The target was a phage tail assembly chaperone from Ensifer, or possibly one domain of it. The binding site was mostly helical, combining a nonpolar strip (V55, P64, L67, M71), a short loop (E60 to D63) and charged residues such as R68, D78, E118 and R123.

Target sequence: MFKLSKSFTFPWPVKVLEPDQNNPGKLLEHEFAAQFLLIDREEAAANDRKRLEIVMRSREETDPAKLRTIMDELAEHDRASIKRVLCGWDERLCDESGKPIPFDEVNLREVMKHARVEAALARAYSEAISEDKARLGN

Starting minibinder, 63 residues: SLEDLFGEELFDRALGDPDLFERRLAEFREYAARFGYSPEIIFILAAALTRVFHHYKAERARQ

Computed backbone of the complex, before any changes:
């Protein structure tokens, strides 16, 4: 029996690439699982419309400072979109001492300051909701 | 981040190194694609960055 649910969450692997401080020229891949909320089609479309609205304001812009303001607004929109769908992560996301970081609002804000982690979260959600990749598997 | 790839400081440096702007634009395209932006959004933003740089360069040539 298929049941309509008010919310649906799922785990997905998040892969972060960082330079190895101890081995110049090499990358470390870190993986953890994020718990994501599947937003419905209407909300996803509204997010896409808002993103395009912000970007379209740049069409006739010629002032570097005003373009930077538009790009900052886009970045904040994208950050808010990630915070909207991210509901947890597993014990593999650790601080510099190797201790698992608890999922809470303060730690989420701190983790999101790391551009590589933010990008990895965004990419992971995009991969997870892609009908072609998720349906085809392997 | 995306907003860190461009700014007036970069534009000043790119006036003396024309390949620098193109390299940063290529980095922007790759980063934006990995972030999940559609090709349309990437095109609009890349065009805006290019237009803003050309205006910046033209303004500096008059000084």
């Amino acid at each position: 029996m298929f049941k309509l649910s008010k919310s649906f969450t799922f785990p997905w692997p998040v892969k972060v690439l960082e330079p190895d401080q101890n081995n110049p020229g090499k990358l470390l891949e870190h993986e953890f699982a994020a718990q994501f909320l599947l937003i419905d089609r209407e909300e996803a479309a509204a997010n896409d419309r808002k993103r395009l609205e912000i970007v379209m304001r740049s069409r006739e812009e010629t002032d570097p400072a005003k373009l930077r303001t538009i790009m900052d607004e886009l970045a904040e929109h994208d950050r808010a979109s990630i915070k909207r769908v991210l509901c947890g992560w597993d014990e593999r996301l650790c601080d510099e001492s190797g201790k698992p970081i608890p999922f809470d609002e303060v730690n989420l804000r701190e983790v999101m300051k790391h551009a590589r982690v933010e990008a990895a979260l965004a990419r992971a959600y995009s991969e997870a909701i892609s009908e072609d990749k998720a349906r085809l598997g392997n | 981040s995306l907003e860190d790839l461009f700014g007036e400081e970069l534009f000043d440096r790119a006036l003396g190194d024309p390949d620098l702007f193109e390299r940063r634009l290529a980095e922007f395209r790759e980063y934006a694609a990995r972030f999940g932006y559609s090709p349309e959004i990437i095109f609009i933003l890349a065009a805006a960055l290019t237009r803003v740089f050309h205006h910046y360069k033209a303004e500096r040539a008059r000084q």

Every structure and binding outcome described here was computed, not measured. In the starting model, the binder's third helix lay along the strip and loop, while the end of its second helix sat near target D78 and A122. Swaps always refer to the binder; both chains had an R51.

## Design 1: E8R+R51E+V52I

With E8R+R51E+V52I, predicted binding was greatly reduced, and the binder could not be placed reliably. Binder R51 had hydrogen-bonded to the backbone of target S58, R59 and E61, while E8 and V52 had touched target P64. Glutamate cannot donate those bonds and would bring negative charge toward an acidic loop, which made R51E a plausible culprit among the three.

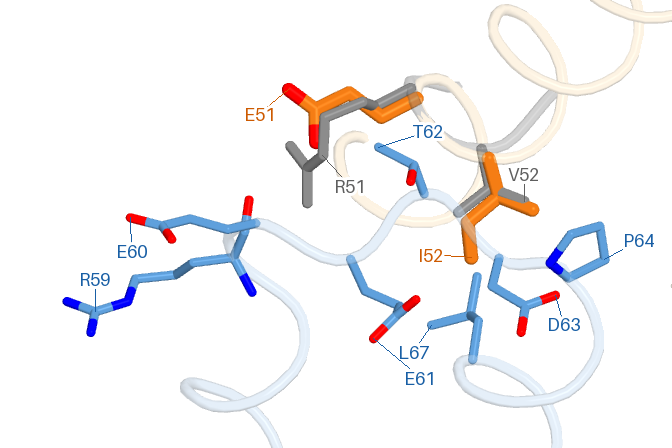
R51E and V52I laid onto the earlier pose near target R59 to P64 and L67, with old side chains gray, new ones orange and target residues blue. Each close-up shows one of several predicted models, with close polar atoms joined by dashes; only those that persist from model to model count as bonds in the text.

## Design 2: A48V+R51E+V52F

A48V+R51E+V52F was predicted to be severely damaging, and no dependable complex emerged. The arginine's hydrogen bonds were again removed. Binder A48 had rested against target S58, and V52 against T62, P64 and L67, so larger side chains may also have crowded the interface.

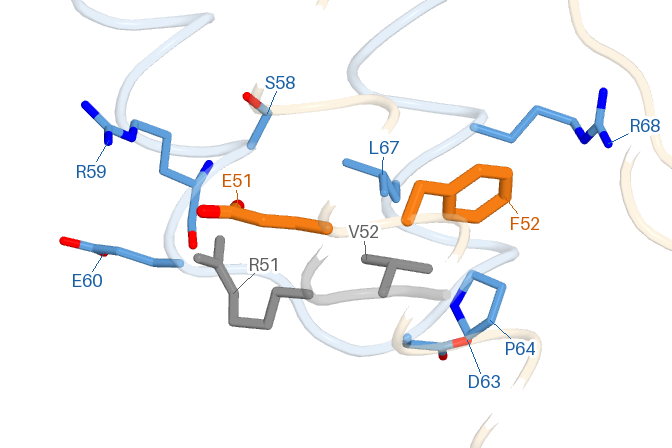
V52F and R51E beside target S58, R59, E60, P64 and L67.

## Design 3: E8L+I44H+L45F

E8L+I44H+L45F gave a poorer predicted binder. Binder I44 and L45 had both covered target V55. F45 kept that contact and also reached target S58, L67 and M71, but H44 met M56 instead, and L8 only grazed P64 and R68. Wider contact was not enough, perhaps because polar histidine suited the strip less well than isoleucine.

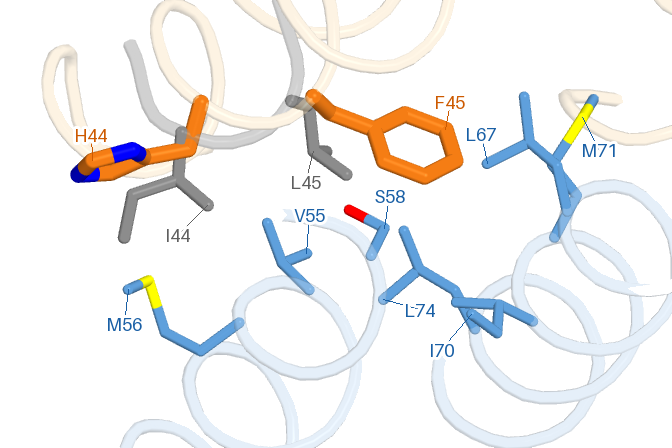
L45F and I44H near target V55, M56, S58, L67 and M71.

## Design 4: F11A+L49I

The pair F11A+L49I was predicted to be strongly deleterious, leaving the binder's position uncertain. Binder F11 had leaned on target P64, and L49 on target L67. Alanine removed an aromatic ring, and isoleucine moved a branch closer to the backbone. Either could have disturbed the fit against the target or the binder's own core.

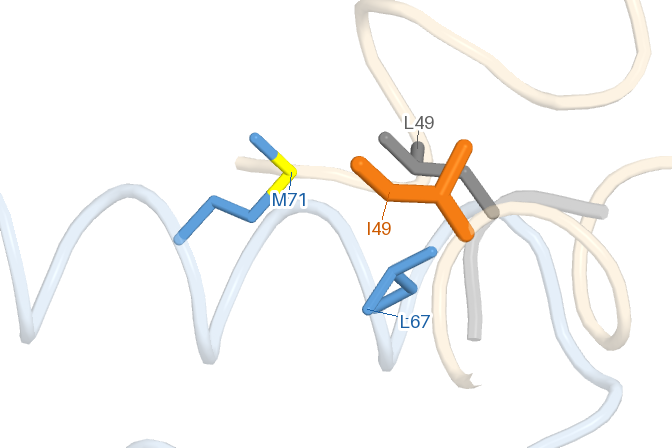
L49I laid onto the earlier pose, beside target L67 and M71.

## Design 5: R51H+Y56K

Predicted binding was sharply reduced by R51H+Y56K. Binder H51 touched only target T62 and made none of arginine's backbone hydrogen bonds, probably because it was too short. K56 still met target P64, as tyrosine had, but offered no flat ring to the proline. The clearer loss was at position 51, though the swaps were not separated.

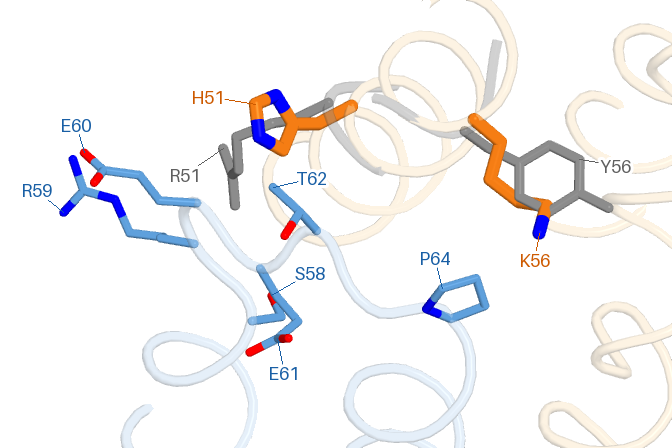
R51H and Y56K near target S58 to T62 and P64.

## Design 6: F11Y+F35R

F11Y+F35R was predicted to be advantageous and became the best design so far. Binder Y11 preserved the contact with target P64. F35 had lain against target D78, E118, A119 and A122; R35 gave up A119 but formed salt bridges with D78 and E118. Elsewhere, binder L2 reached target M71 and V52 reached D63. Placing a positive charge between acidic residues was the likeliest source of the gain, although Y11 may have contributed.

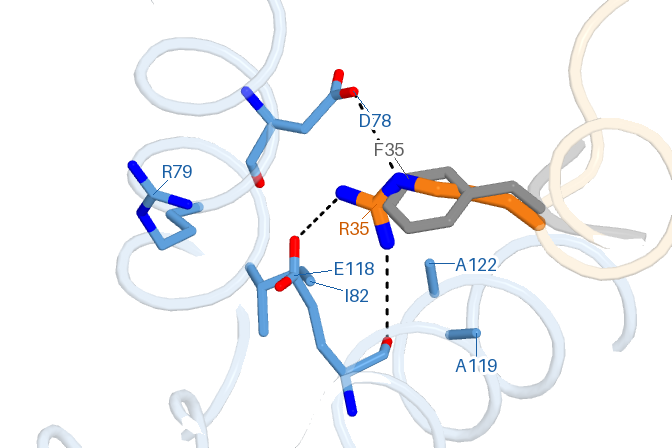
F35R among target D78, E118, A119 and A122.

## Design 7: R35H+L49K

Against this new best, R35H+L49K was a far poorer predicted binder, with no trustworthy placement. Histidine is shorter than arginine and mostly uncharged, so it was unlikely to sustain the salt bridges to target D78 and E118. Lysine put a charge where binder L49 had met the nonpolar target residues L67 and M71. Both swaps plausibly hurt.

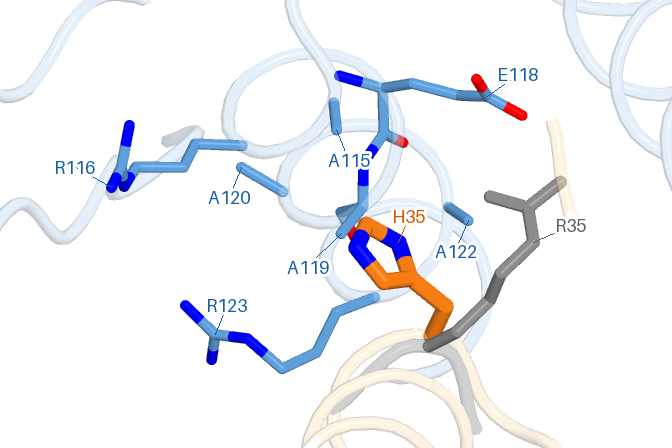
R35H laid onto the earlier pose, near target E118, A119 and A122.

## Design 8: R34E+F43A+Y56W

R34E+F43A+Y56W improved predicted binding, and all three swaps were carried forward. Binder R34 had hovered near target R123, a like charge, whereas E34 formed a salt bridge with it. W56 lay more fully against target P64 than tyrosine had, and position 43 made no lasting target contact in either form.

Binder Y31 also gained a hydrogen bond to target D78, while R35 lost its salt bridge to that residue. The charge reversal and the larger ring were both reasonable explanations for the improvement.

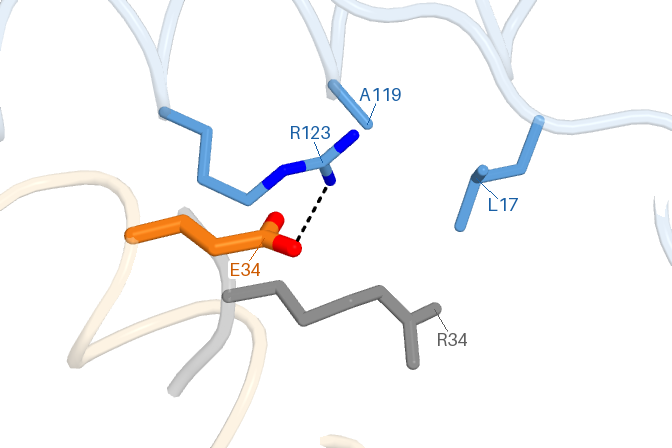
R34E near target A119 and R123.

## Design 9: E3K+D4E

E3K+D4E was predicted to be deleterious and was not kept. Binder E3 sat near the like charge of target D72, but it also touched R68 and A75 and formed a salt bridge with R79. K3 merely brushed D72, and position 4 stayed clear of the target. A new salt bridge between binder E8 and target R68 came with the loss of the bond from binder Y31 to D78. The nearby target arginines may have made this a poor place for lysine.

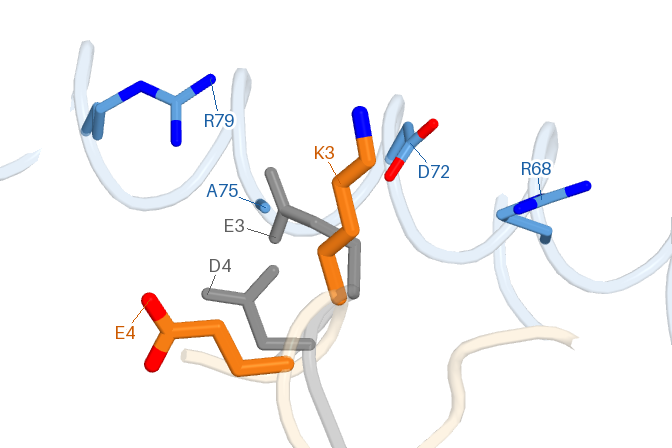
E3K and D4E near target R68, D72, A75 and R79.

## Design 10: E27Q+Y31D

E27Q+Y31D produced a better predicted binder, which became the best design so far. Position 27 had no persistent target contact before or after, and D31 gave up tyrosine's hydrogen bond to target D78. The binder's N-terminal contacts shifted: D4 formed a salt bridge with target R68 and E3 met M71, while L2 and F6 left M71. The contacts at the swapped positions did not explain the gain.

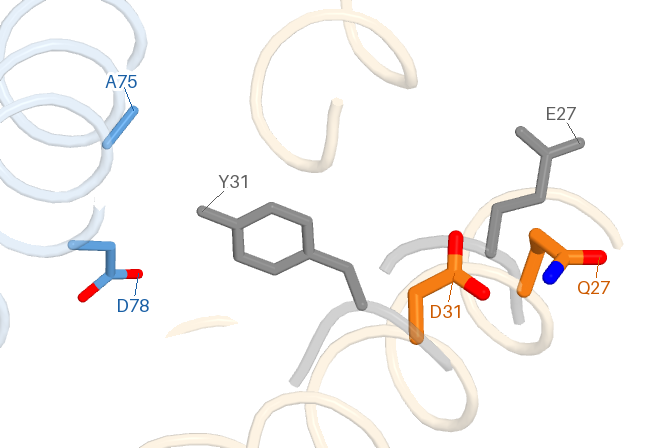
Y31D and E27Q with target A75 and D78.

## Design 11: E3Q+R60K

Predicted binding was essentially unchanged by E3Q+R60K, and neither swap was adopted. Binder Q3 stayed against target M71 and replaced the like-charge approach to D72 with a hydrogen bond, but it lost contact with R68. These effects may have offset each other. Position 60 remained away from the target.

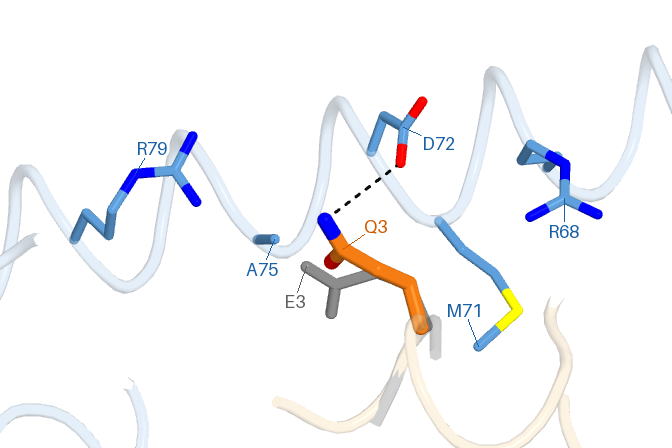
E3Q near target R68, M71 and D72.

## Design 12: E8N+R51H+H55Y

E8N+R51H+H55Y was predicted to be highly damaging. Binder H51 only skimmed target E61 and T62, again without the backbone hydrogen bonds. Y55 retained histidine's contact with T62, and N8 lost what had been a faint contact with P64 and A65. Binder A48 also parted from target L67. As in design 5, the missing arginine was the leading suspect.

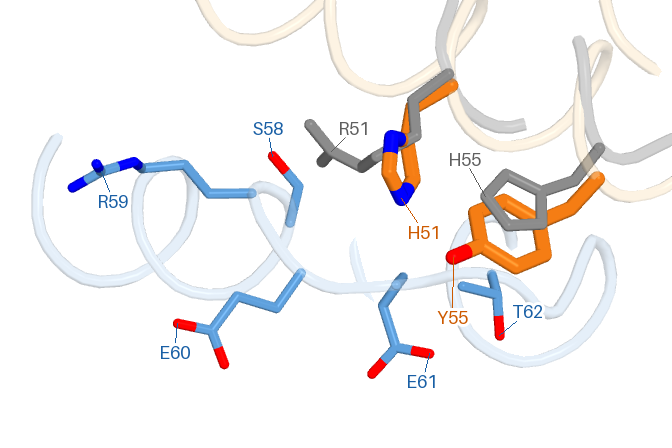
R51H and H55Y beside target S58 to T62.

## Design 13: R35M+R51Y

With R35M+R51Y, predicted binding was drastically reduced and no convincing complex formed. Uncharged methionine could not keep the salt bridge to target E118. Tyrosine's single hydroxyl was presumably a poor substitute for arginine's spread of hydrogen-bond donors at the target loop.

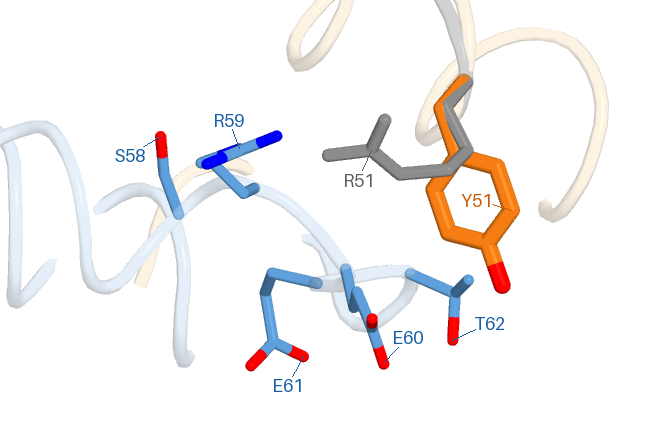
R51Y laid onto the earlier pose, beside target S58 to T62.

## Design 14: R35K+Y37E+E40L

R35K+Y37E+E40L was a much poorer predicted binder. Although still positive, binder K35 touched target A119 instead of pairing with E118. Y37 had lain against target R51, L74 and D78 and hydrogen-bonded to D78; E37 exchanged all this for a salt bridge with target R51. L40 lost glutamate's marginal contact with target L52.

Binder D4 and E34 also lost their target partners, R68 and R123. One new charge pair apparently could not repay these wider losses.

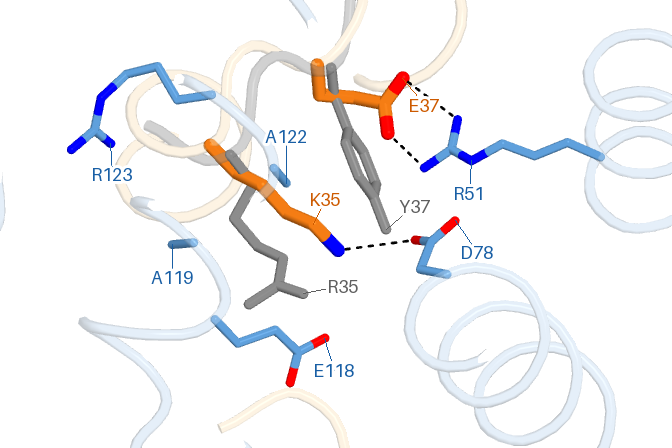
R35K and Y37E, with the old binder laid onto the new pose, near target R51, D78, E118 and A119.

## Design 15: E3Q+R35H+H55M

The combination E3Q+R35H+H55M reduced predicted binding. Binder H35 lay against target D78, A119 and A122 but had no salt bridge to E118. M55 kept the contact with target T62, and Q3 again hydrogen-bonded to D72. Since E3Q had been tolerated in design 11, the lost salt bridge was the likeliest cause, though H55M could not be excluded.

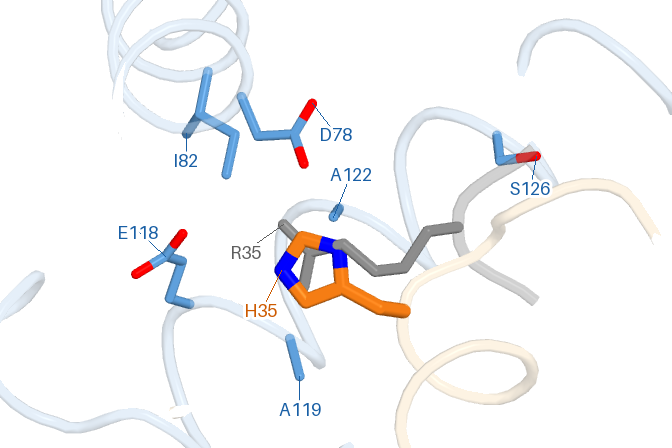
R35H near target D78, E118, A119 and A122.

## Design 16: E3Q+E8N

E3Q+E8N was predicted to be neutral and was not carried forward. Binder Q3 touched target M71 but no longer R68, while position 8 traded a glancing contact with P64 and A65 for one with R68. That E8N was tolerated here pointed to R51H or H55Y as the problem in design 12.

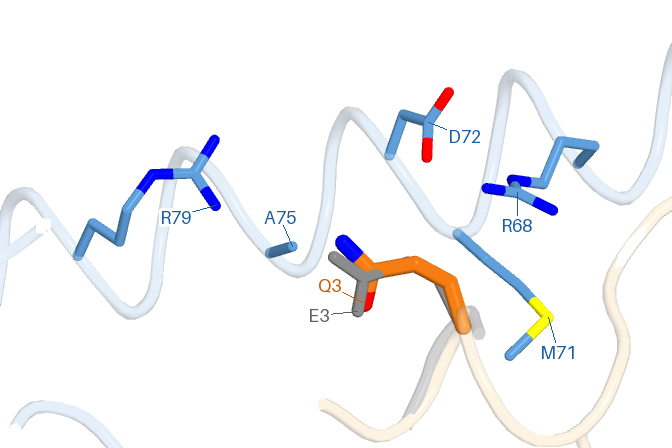
E3Q beside target R68, M71 and D72.

## The resulting binder

The best overall was design 10, which carried F11Y+E27Q+Y31D+R34E+F35R+F43A+Y56W. It was a far better predicted binder than the starting design, with a confidently modelled interface.

Final sequence: SLEDLFGEELYDRALGDPDLFERRLAQFREDAAERGYSPEIIAILAAALTRVFHHWKAERARQ

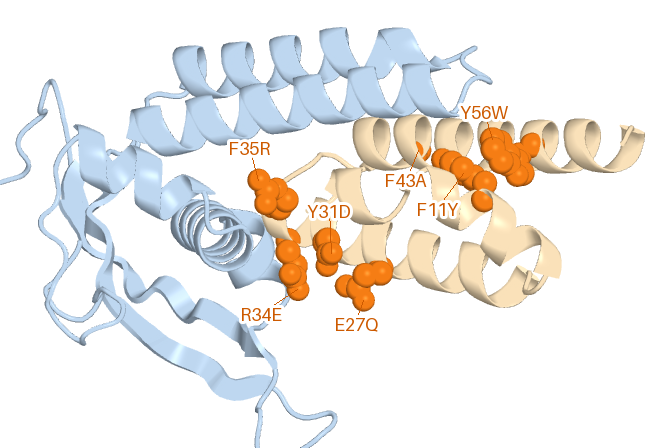
The whole final complex, with the target pale blue, the binder pale orange and side chains that differ from the start as orange spheres.

## What the predictions favored

Most consistently, the predictions favored arginine at binder position 51, hydrogen-bonded to the backbone of target S58, R59 and E61. Every design replacing it fared far worse, though each carried other swaps too. They also favored nonpolar side chains at binder positions 41, 44, 45, 48, 49 and 52 along the strip from target V55 to L67, and aromatic rings at positions 11 and 56 against target P64.

At the charged end of the site, the preferred binder had R35 paired with target E118, E34 beside target R123, and Y37 hydrogen-bonded to target D78. Near its N-terminus, D4 paired with target R68, while positions 3 and 8 tolerated glutamine and asparagine, respectively.

On these predictions, the things to avoid were replacing binder R51 or R35, putting polar or charged groups on the nonpolar strip, adding bulk or changing shape at positions 48, 49 and 52, and trading away the rings at positions 11, 37 and 56. Because swaps always came in groups, each of these preferences remained an inference.